The starting design is a nanobody directed at a STAS/SEC14 domain-containing protein from Hymenobacteraceae. Every structure and outcome described here is a model's prediction, and none has been measured.

Target sequence, possibly one domain of the protein: MLALVSIMILFNSPLIRLDYSPATDILIADLSASYEFYTLEVQEALSTIAKYIRHYDVKNLLMDSRKRVIQIETERYATIMAEYIRELESTRLQKLARLRTGNTDRENLAKTMQEQVVTAFQMKTFTDMEQALTWLQLK

Starting nanobody: EVQLVESGGGLVQTGDSLRLSCAASGSILSNNAVAWFRQAPGKQRELVARVYSNGAIEYADFAKVRFTISRDTAKQTVYLQMSSLRPEDTAVYYCAVNVRGEGYWGQGTQVTVSS

Predicted starting complex, target first:
Amino acid sequence: MLALVSIMILFNSPLIRLDYSPATDILIADLSASYEFYTLEVQEALSTIAKYIRHYDVKNLLMDSRKRVIQIETERYATIMAEYIRELESTRLQKLARLRTGNTDRENLAKTMQEQVVTAFQMKTFTDMEQALTWLQLK
Amino acid sequence: EVQLVESGGGLVQTGDSLRLSCAASGSILSNNAVAWFRQAPGKQRELVARVYSNGAIEYADFAKVRFTISRDTAKQTVYLQMSSLRPEDTAVYYCAVNVRGEGYWGQGTQVTVSS
Repeated sequence: MLALVSIMILFNSPLIRLDYSPATDILIADLSASYEFYTLEVQEALSTIAKYIRHYDVKNLLMDSRKRVIQIETERYATIMAEYIRELESTRLQKLARLRTGNTDRENLAKTMQEQVVTAFQMKTFTDMEQALTWLQLK
Repeated sequence: EVQLVESGGGLVQTGDSLRLSCAASGSILSNNAVAWFRQAPGKQRELVARVYSNGAIEYADFAKVRFTISRDTAKQTVYLQMSSLRPEDTAVYYCAVNVRGEGYWGQGTQVTVSS
């Protein structure tokens, strides 16, 4: 109930929608538009997320990109994601929950990145939105 | 169970060197990703240096000339060699390890650099 009452739309464009709940300090980044994303679009969306996390001092991020099609070679996409992670480490972000996609290559990359590095914030992958939101609210 | 204990911090002078150690339980430092982070009072936690699970090393810009991360798998210890220390290096230094996708952190060791 509280989260529904407190939700603010901070940004909304064809690339990304950002909803923020001050009560839980959760930013929901919805990249679920049925739109093909290339290098510039992915970089723009990720930069926007980082900008709003810094501006609003966000501690908890939910990333939902389950419907987005990424048209970028896997190694280049991995480089882009690594730079994004580094940018997020310069904020006060504490937790990042990502929703599992149906794309095998993206899930393999996410697993590898989650296992190959220690980040300043926690990262976890969930299949269930409610489980992800519950985890983000744990202290 | 994963346990990490940092040591080697203390009060030093500008320009000094200091080596931090992070002792790990079991054999968790053989192939797991490890890192050092630091947090000064009132500031955000920031990366100092990390070793990816494949062995690649990354340093923060402020550390890449003055600091060296290394590990001794026989001793299950990760080190951070710090040289040319400056007052802005004053912070609590934390070691962390990734075990099966989960990050584990030590309690931290204080480094204080006086002018």

Residues are numbered sequentially along each chain, not by an antibody scheme. The nanobody sits where a target helix, ending in Q114 to Q116, runs into a loop. Binder A33, A35, F37, Y52 and W105 cover loop residues V117 to A120, while binder R50, S53 and N98 hydrogen-bond to the backbone of this stretch. On a neighbouring target helix, E89 and R86 form salt bridges with binder R50 and E58 respectively, and S90 meets binder Q44. All substitutions are in the nanobody, and each variant is compared with its parent, the best design so far.

## Variant 1: S30G

S30 in CDR1 has no lasting contact with the target. What does S30G do?

The variant ranks better and becomes the parent. G30 has no lasting contact either, so the contacts do not explain the gain.

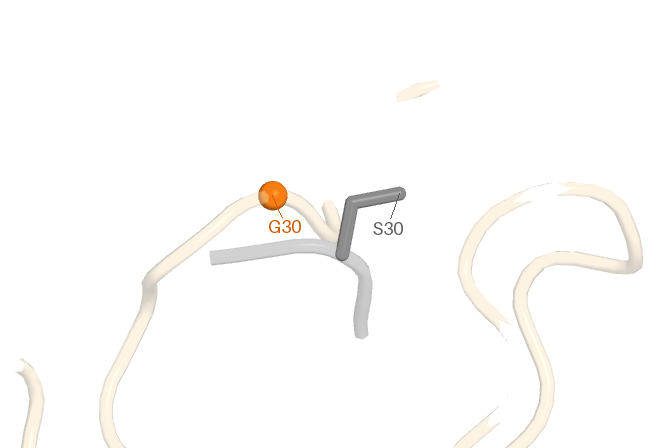
S30G is shown with the old side chain gray and the new one orange; target residues, blue in close-ups, are too distant to be drawn. Each close-up shows one of several predicted models, with close polar atoms joined by dashes; some don't hold up in repeat predictions, and the text doesn't count them.

## Variant 2: A33G

A33 in CDR1 rests against target V117. How does A33G fare?

It is predicted to destabilize the complex greatly, and A33 stays. No reliable binding pose emerges. The lost methyl group may be needed against V117, or glycine may leave the backbone too flexible.

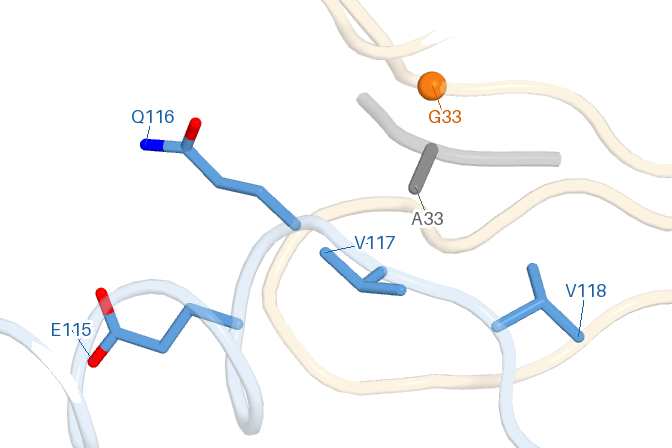
A33G is shown beside target E115, Q116, V117 and V118.

## Variant 3: Y52L/E58N/G101L

In CDR2, Y52 lies against target Q116 and V117, and E58 pairs with target R86. G101 in CDR3 grazes target Q114, E115 and M123. What follows from Y52L/E58N/G101L?

The calculation strongly disfavors it, so the parent stands. The nanobody cannot be placed with confidence. Losing the salt bridge or crowding position 101 could be responsible, but this variant does not separate the substitutions.

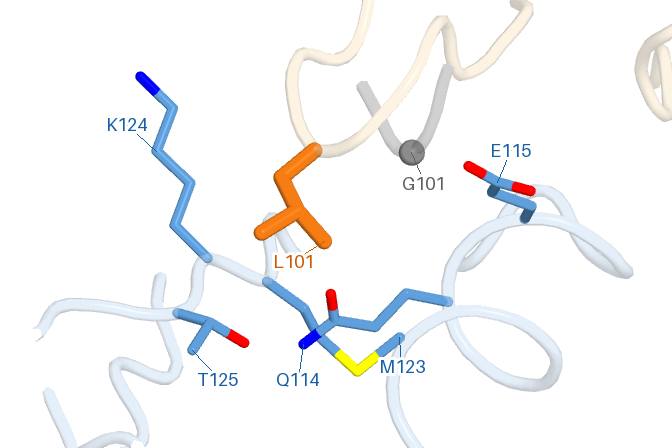
G101L, with the variant laid onto the parent's pose, is shown near target Q114, E115 and M123.

## Variant 4: A56I

A56 in CDR2 makes no consistent target contact. What is the effect of A56I?

The ranking is essentially unchanged, and A56 is retained. Isoleucine also finds no steady partner, so its extra hydrophobic surface probably goes unused.

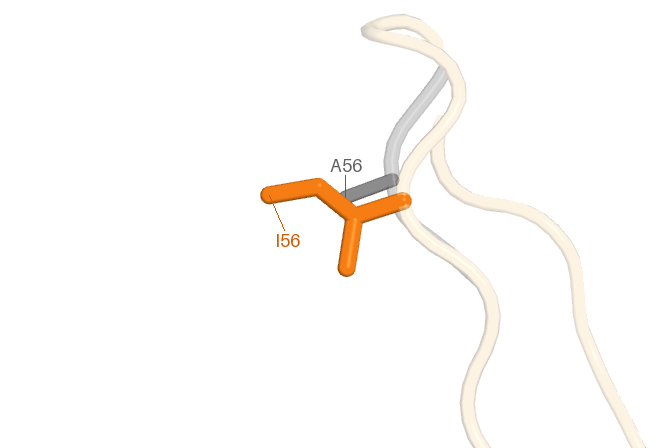
A56I is shown with no target residue near enough to draw.

## Variant 5: A33S

A33S adds a hydroxyl to the side chain touching target V117. How does the complex respond?

The predicted effect is negative, and the parent is kept. S33 touches target V117 and V118 and hydrogen-bonds to the V118 backbone, while binder Q44 gains contacts with target R54, S90 and T91. However, binder A35 and F37 lose V118, and binder N98 loses target E115. The new bonds may not repay the disturbed packing.

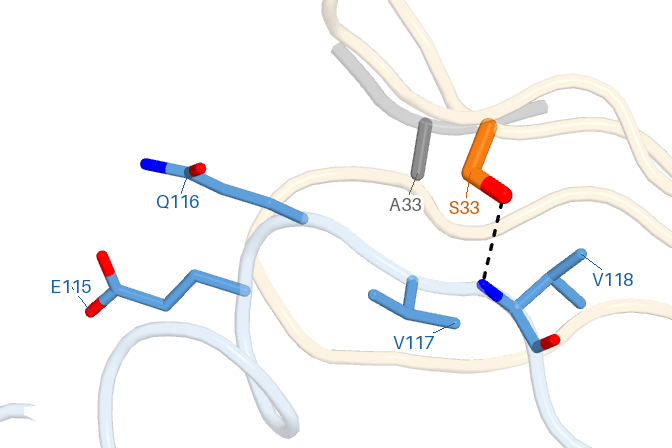
A33S is shown with target E115 to V118.

## Variant 6: A33S/V34M/G103N

In CDR1, A33 touches target V117 and V34 just brushes V118; G103 in CDR3 has no steady partner. Where does A33S/V34M/G103N rank?

It ranks better, and all three substitutions carry forward. S33 again bonds to the target V118 backbone, and M34 remains marginal. N103 lies against target V118 and Q122 and hydrogen-bonds with T119, Q122 and the backbone of T119 and F121. Binder A35 and F37 lose V118, while L47, R50 and S53 gain contacts. Since A33S alone was disfavored, an amide satisfying the target loop's backbone is a plausible source of the gain, though G103N is not isolated from V34M.

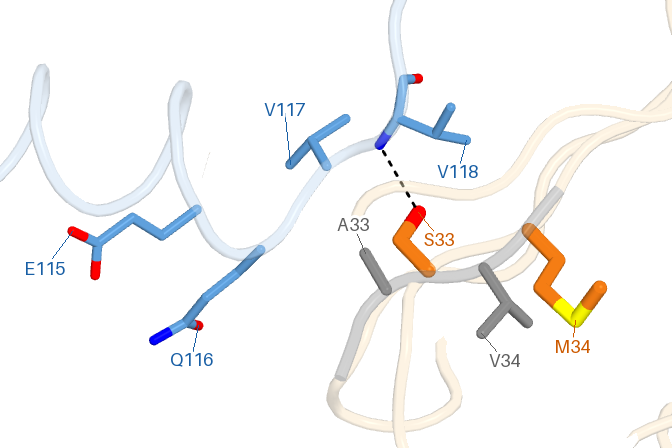
A33S and V34M are shown beside target E115 to V118.

## Variant 7: R50S

R50 in CDR2 forms a salt bridge with target E89, lies along V117 and V118, and bonds to the V118 backbone. What happens with R50S?

Predicted binding stays about level, and the parent keeps R50. S50 only skims target R86. Binder A35 regains V118, and S33 shifts from V117 and V118 to hydrogen-bond with target Q116. This rearrangement may offset the loss of arginine.

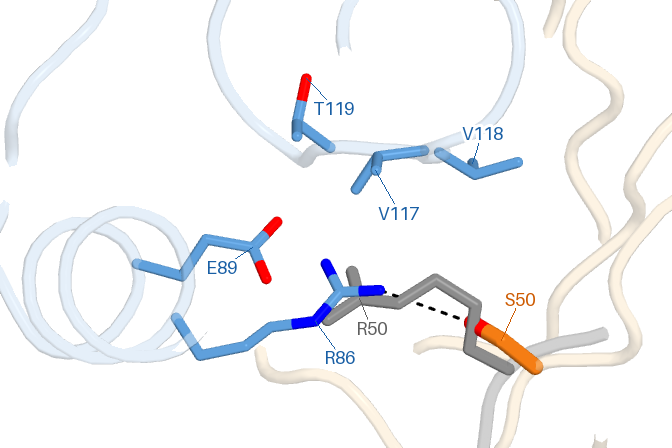
R50S is shown with target R86, E89 and V117 to T119.

## Variant 8: S33H

S33 sits against target V117 and V118, bonded to the latter's backbone. How is S33H received?

It ranks far worse and is dropped. The model finds no dependable pose, plausibly because an imidazole ring is too large for a site so close to the target backbone.

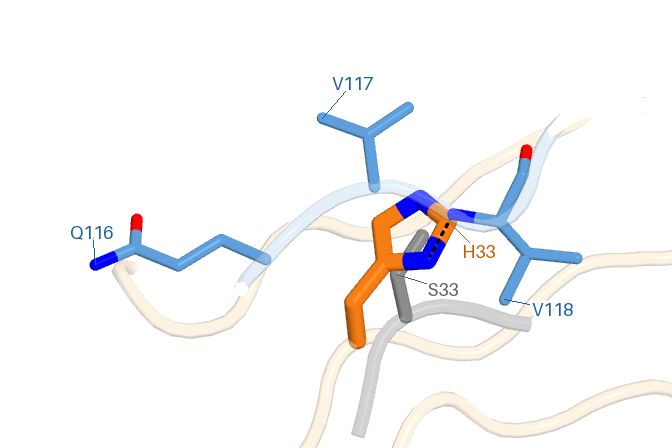
S33H is shown beside target Q116, V117 and V118.

## Variant 9: Y59F

Y59 in CDR2 makes only glancing contact with target R86. What comes of removing its hydroxyl with Y59F?

The substitution is predicted to diminish binding sharply, so Y59 stays. F59 has no steady target contact, and binder S53 loses its hydrogen bonds and packing with target Q116. The hydroxyl may help hold CDR2 in shape, though its direct contacts do not explain so large an effect.

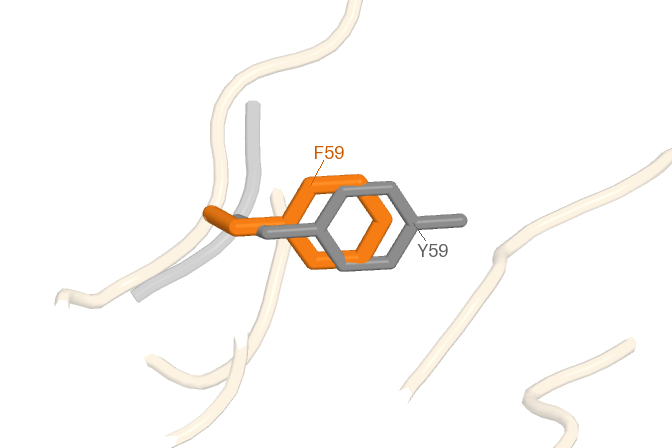
Y59F is shown with no target residue in drawing range.

## Variant 10: S33D

S33D puts a carboxylate where serine touches target V117 and bonds to the V118 backbone. What is the result?

The predicted effect is strongly negative, and S33 remains. No trustworthy pose is found. Aspartate likely buries a charge beside the valines, and its side chain cannot donate a hydrogen bond as serine's can.

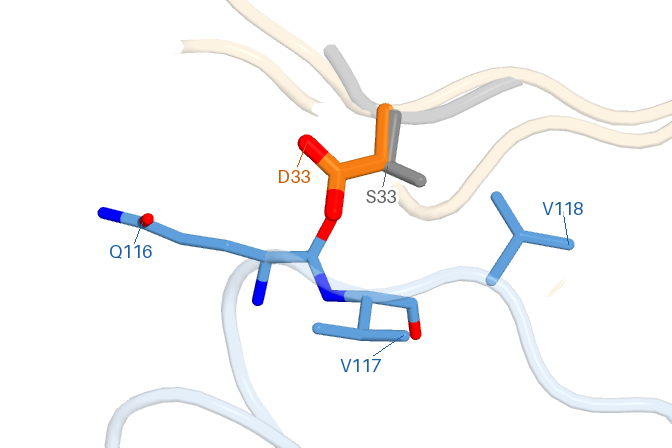
S33D is shown with target Q116, V117 and V118.

## Variant 11: R50Q/N98K/N103W

R50 pairs with target E89. In CDR3, N98 bonds to the backbone of target Q114, and N103 to that of T119 and F121. How does R50Q/N98K/N103W compare?

It is strongly disfavored by the calculation and set aside. Its placement on the target is uncertain. Because position 50 tolerated serine, suspicion falls more on replacing the compact asparagines with larger residues, but no single cause is established.

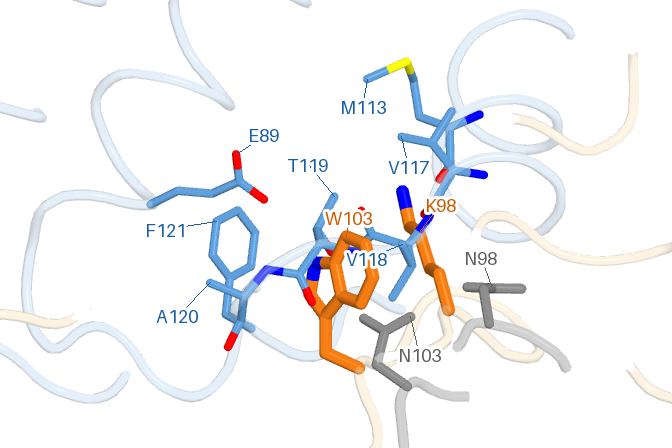
N98K and N103W, with the variant laid onto the parent's pose, are shown near target E89, M113 and V117 to F121.

## Variant 12: Y52D/E58I/Y59D

Y52 touches target V117, E58 pairs with target R86, and Y59 brushes that same arginine. What does Y52D/E58I/Y59D do?

It is predicted to destabilize the complex severely, leaving the parent in place. No convincing pose results. A charge beside V117, the lost salt bridge and the removal of Y59 could each contribute.

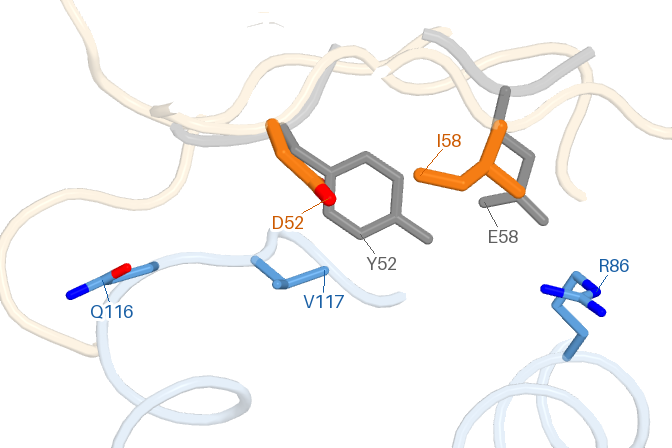
Y52D and E58I are shown with target R86, Q116 and V117.

## Variant 13: A35P/R50K/Y52N

A35 in CDR1 scarcely reaches target V118, R50 engages E89, V117 and V118, and Y52 leans on V117. How does A35P/R50K/Y52N fare?

This variant ranks far worse and is discarded. Without a reliable pose, the cause is open. Proline may distort the binder's backbone, lysine may not reproduce arginine's hydrogen bonding, and asparagine offers V117 little hydrophobic surface.

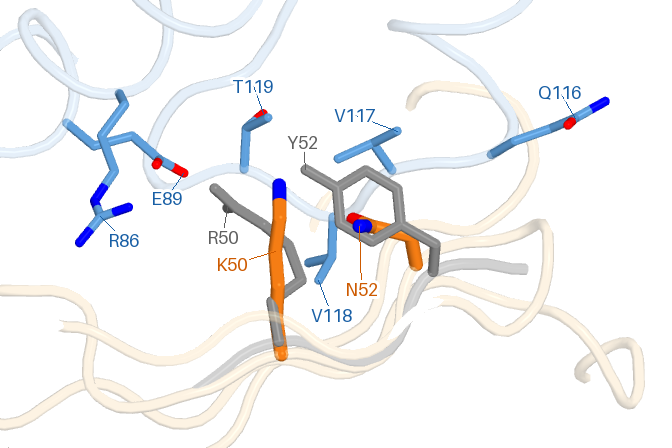
R50K and Y52N, with the variant laid onto the parent's pose, are shown near target R86, E89 and Q116 to T119.

## Variant 14: M34Y/N98M/E102T

M34 grazes target V118, and N98 bonds to the target Q114 backbone while touching E115, V117 and V118. E102 in CDR3 forms a salt bridge with target K124. What is the effect of M34Y/N98M/E102T?

The combination is predicted to diminish binding and is not kept. Y34 stays peripheral, M98 spreads over target Q114 to V118 without the hydrogen bond, and T102 has no steady partner. The broader packing may fail to replace the lost polar interactions.

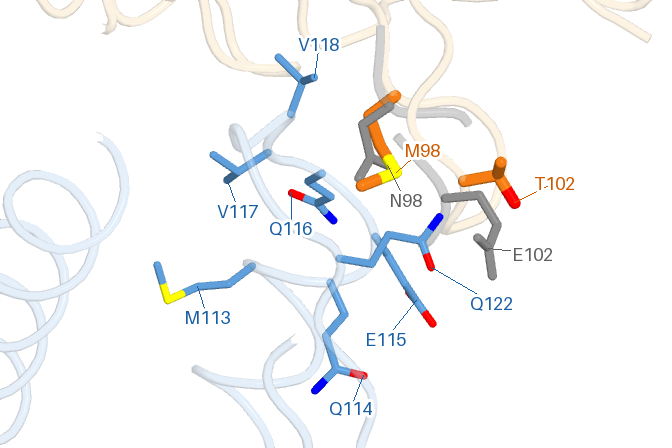
N98M and E102T are shown with target M113 to V118 and Q122.

## Variant 15: Y52F

Y52 rests on target V117. What changes with Y52F?

The predicted effect is neutral, and the parent is unchanged. F52 keeps the V117 contact, suggesting that the hydroxyl contributes little here.

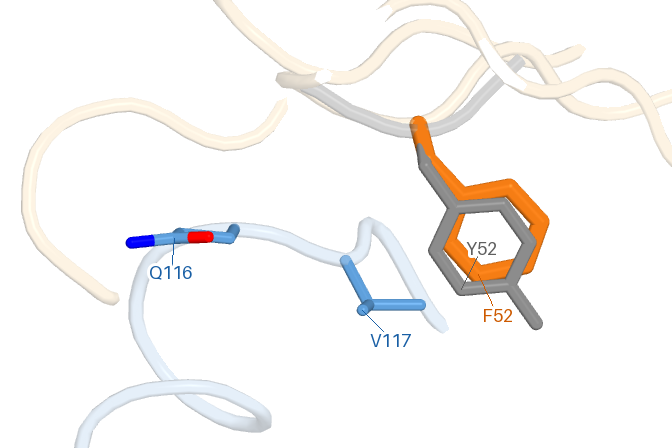
Y52F is shown beside target Q116 and V117.

## Variant 16: Y52L

Y52L exchanges the ring against target V117 for a branched aliphatic side chain. Where does it rank?

The calculation favors it, making it the new parent. L52 still touches V117, and the backbone of binder G101 gains a hydrogen bond to target Q122. Binder L47 and N98 lose contact with target R86 and V117 respectively, and N103 loses its bond to the T119 side chain. Leucine may fit the valine better than either aromatic ring. This also suggests that variant 3 suffered from E58N or G101L, although its parent was different.

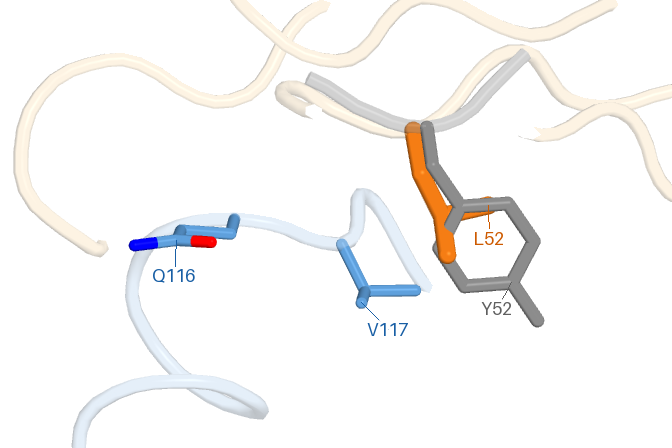
Y52L is shown beside target Q116 and V117.

## Variant 17: S53T/A96V/N98R

S53 in CDR2 bonds to the target Q116 backbone. In CDR3, A96 lightly meets target V118, and N98 bonds to the Q114 backbone. What follows from S53T/A96V/N98R?

The variant ranks worse, so the parent stands. T53 keeps the backbone-to-backbone bond with Q116 but loses the side-chain one. V96 presses against V118, and R98 leaves Q114 to bond with target V117, T119 and F121. Among other shifts, binder G101 loses its bond to target Q122, and N103 loses V118. The long arginine may unsettle CDR3, though the substitutions are not tested separately.

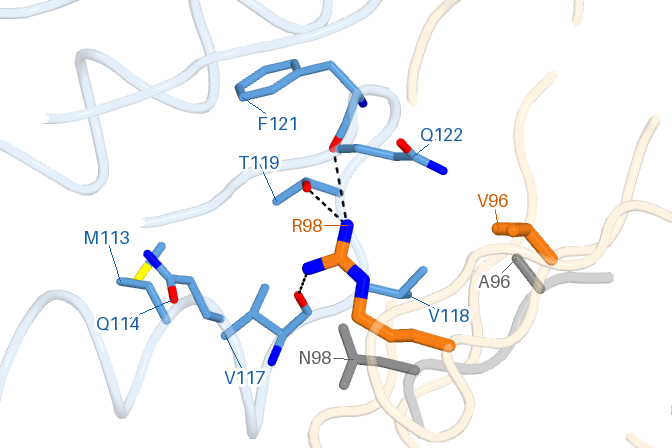
N98R and A96V are shown with target Q114, V117 to T119, F121 and Q122.

## The resulting design

The best design overall is variant 16, which carries S30G/A33S/V34M/Y52L/G103N. It ranks far better than the start, and its predicted interface is moderately confident.

Final sequence: EVQLVESGGGLVQTGDSLRLSCAASGSILGNNSMAWFRQAPGKQRELVARVLSNGAIEYADFAKVRFTISRDTAKQTVYLQMSSLRPEDTAVYYCAVNVRGENYWGQGTQVTVSS

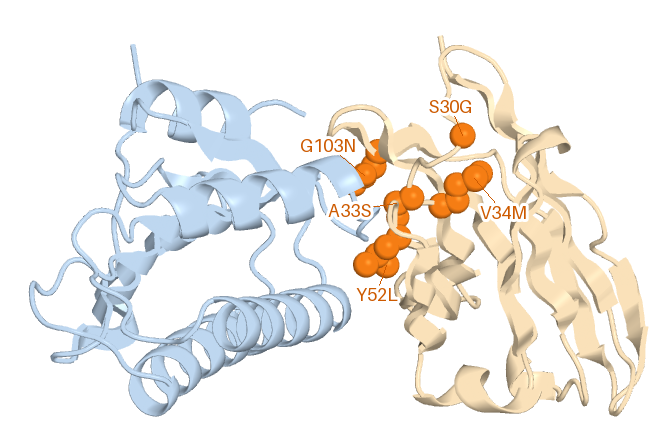
The whole final complex is shown with the target pale blue, the binder pale orange and the side chains that differ from the start as orange spheres.

The predictions favor a binder that covers target V117 and V118 and hydrogen-bonds to the backbone around them. On the binder, that means a small, uncharged side chain at 33, with serine favored only alongside M34 and N103. Position 52 suits a hydrophobic residue, leucine being the best tried. Compact polar residues S53, N98 and N103 supply bonds to the target backbone, while framework F37 and W105 cover target A120. Acidic E58 and E102 complement target R86 and K124 and seem worth keeping, though the evidence for them and for 53, 98 and 103 comes from combined substitutions.

The predictions disfavor glycine, histidine or aspartate at 33, and combinations that put polar residues at 52 or longer ones at 98. Contacts alone are an incomplete guide: the well-connected R50 can become serine with little predicted change, whereas G30 and the hydroxyl of Y59 are favored despite making little or no contact with the target.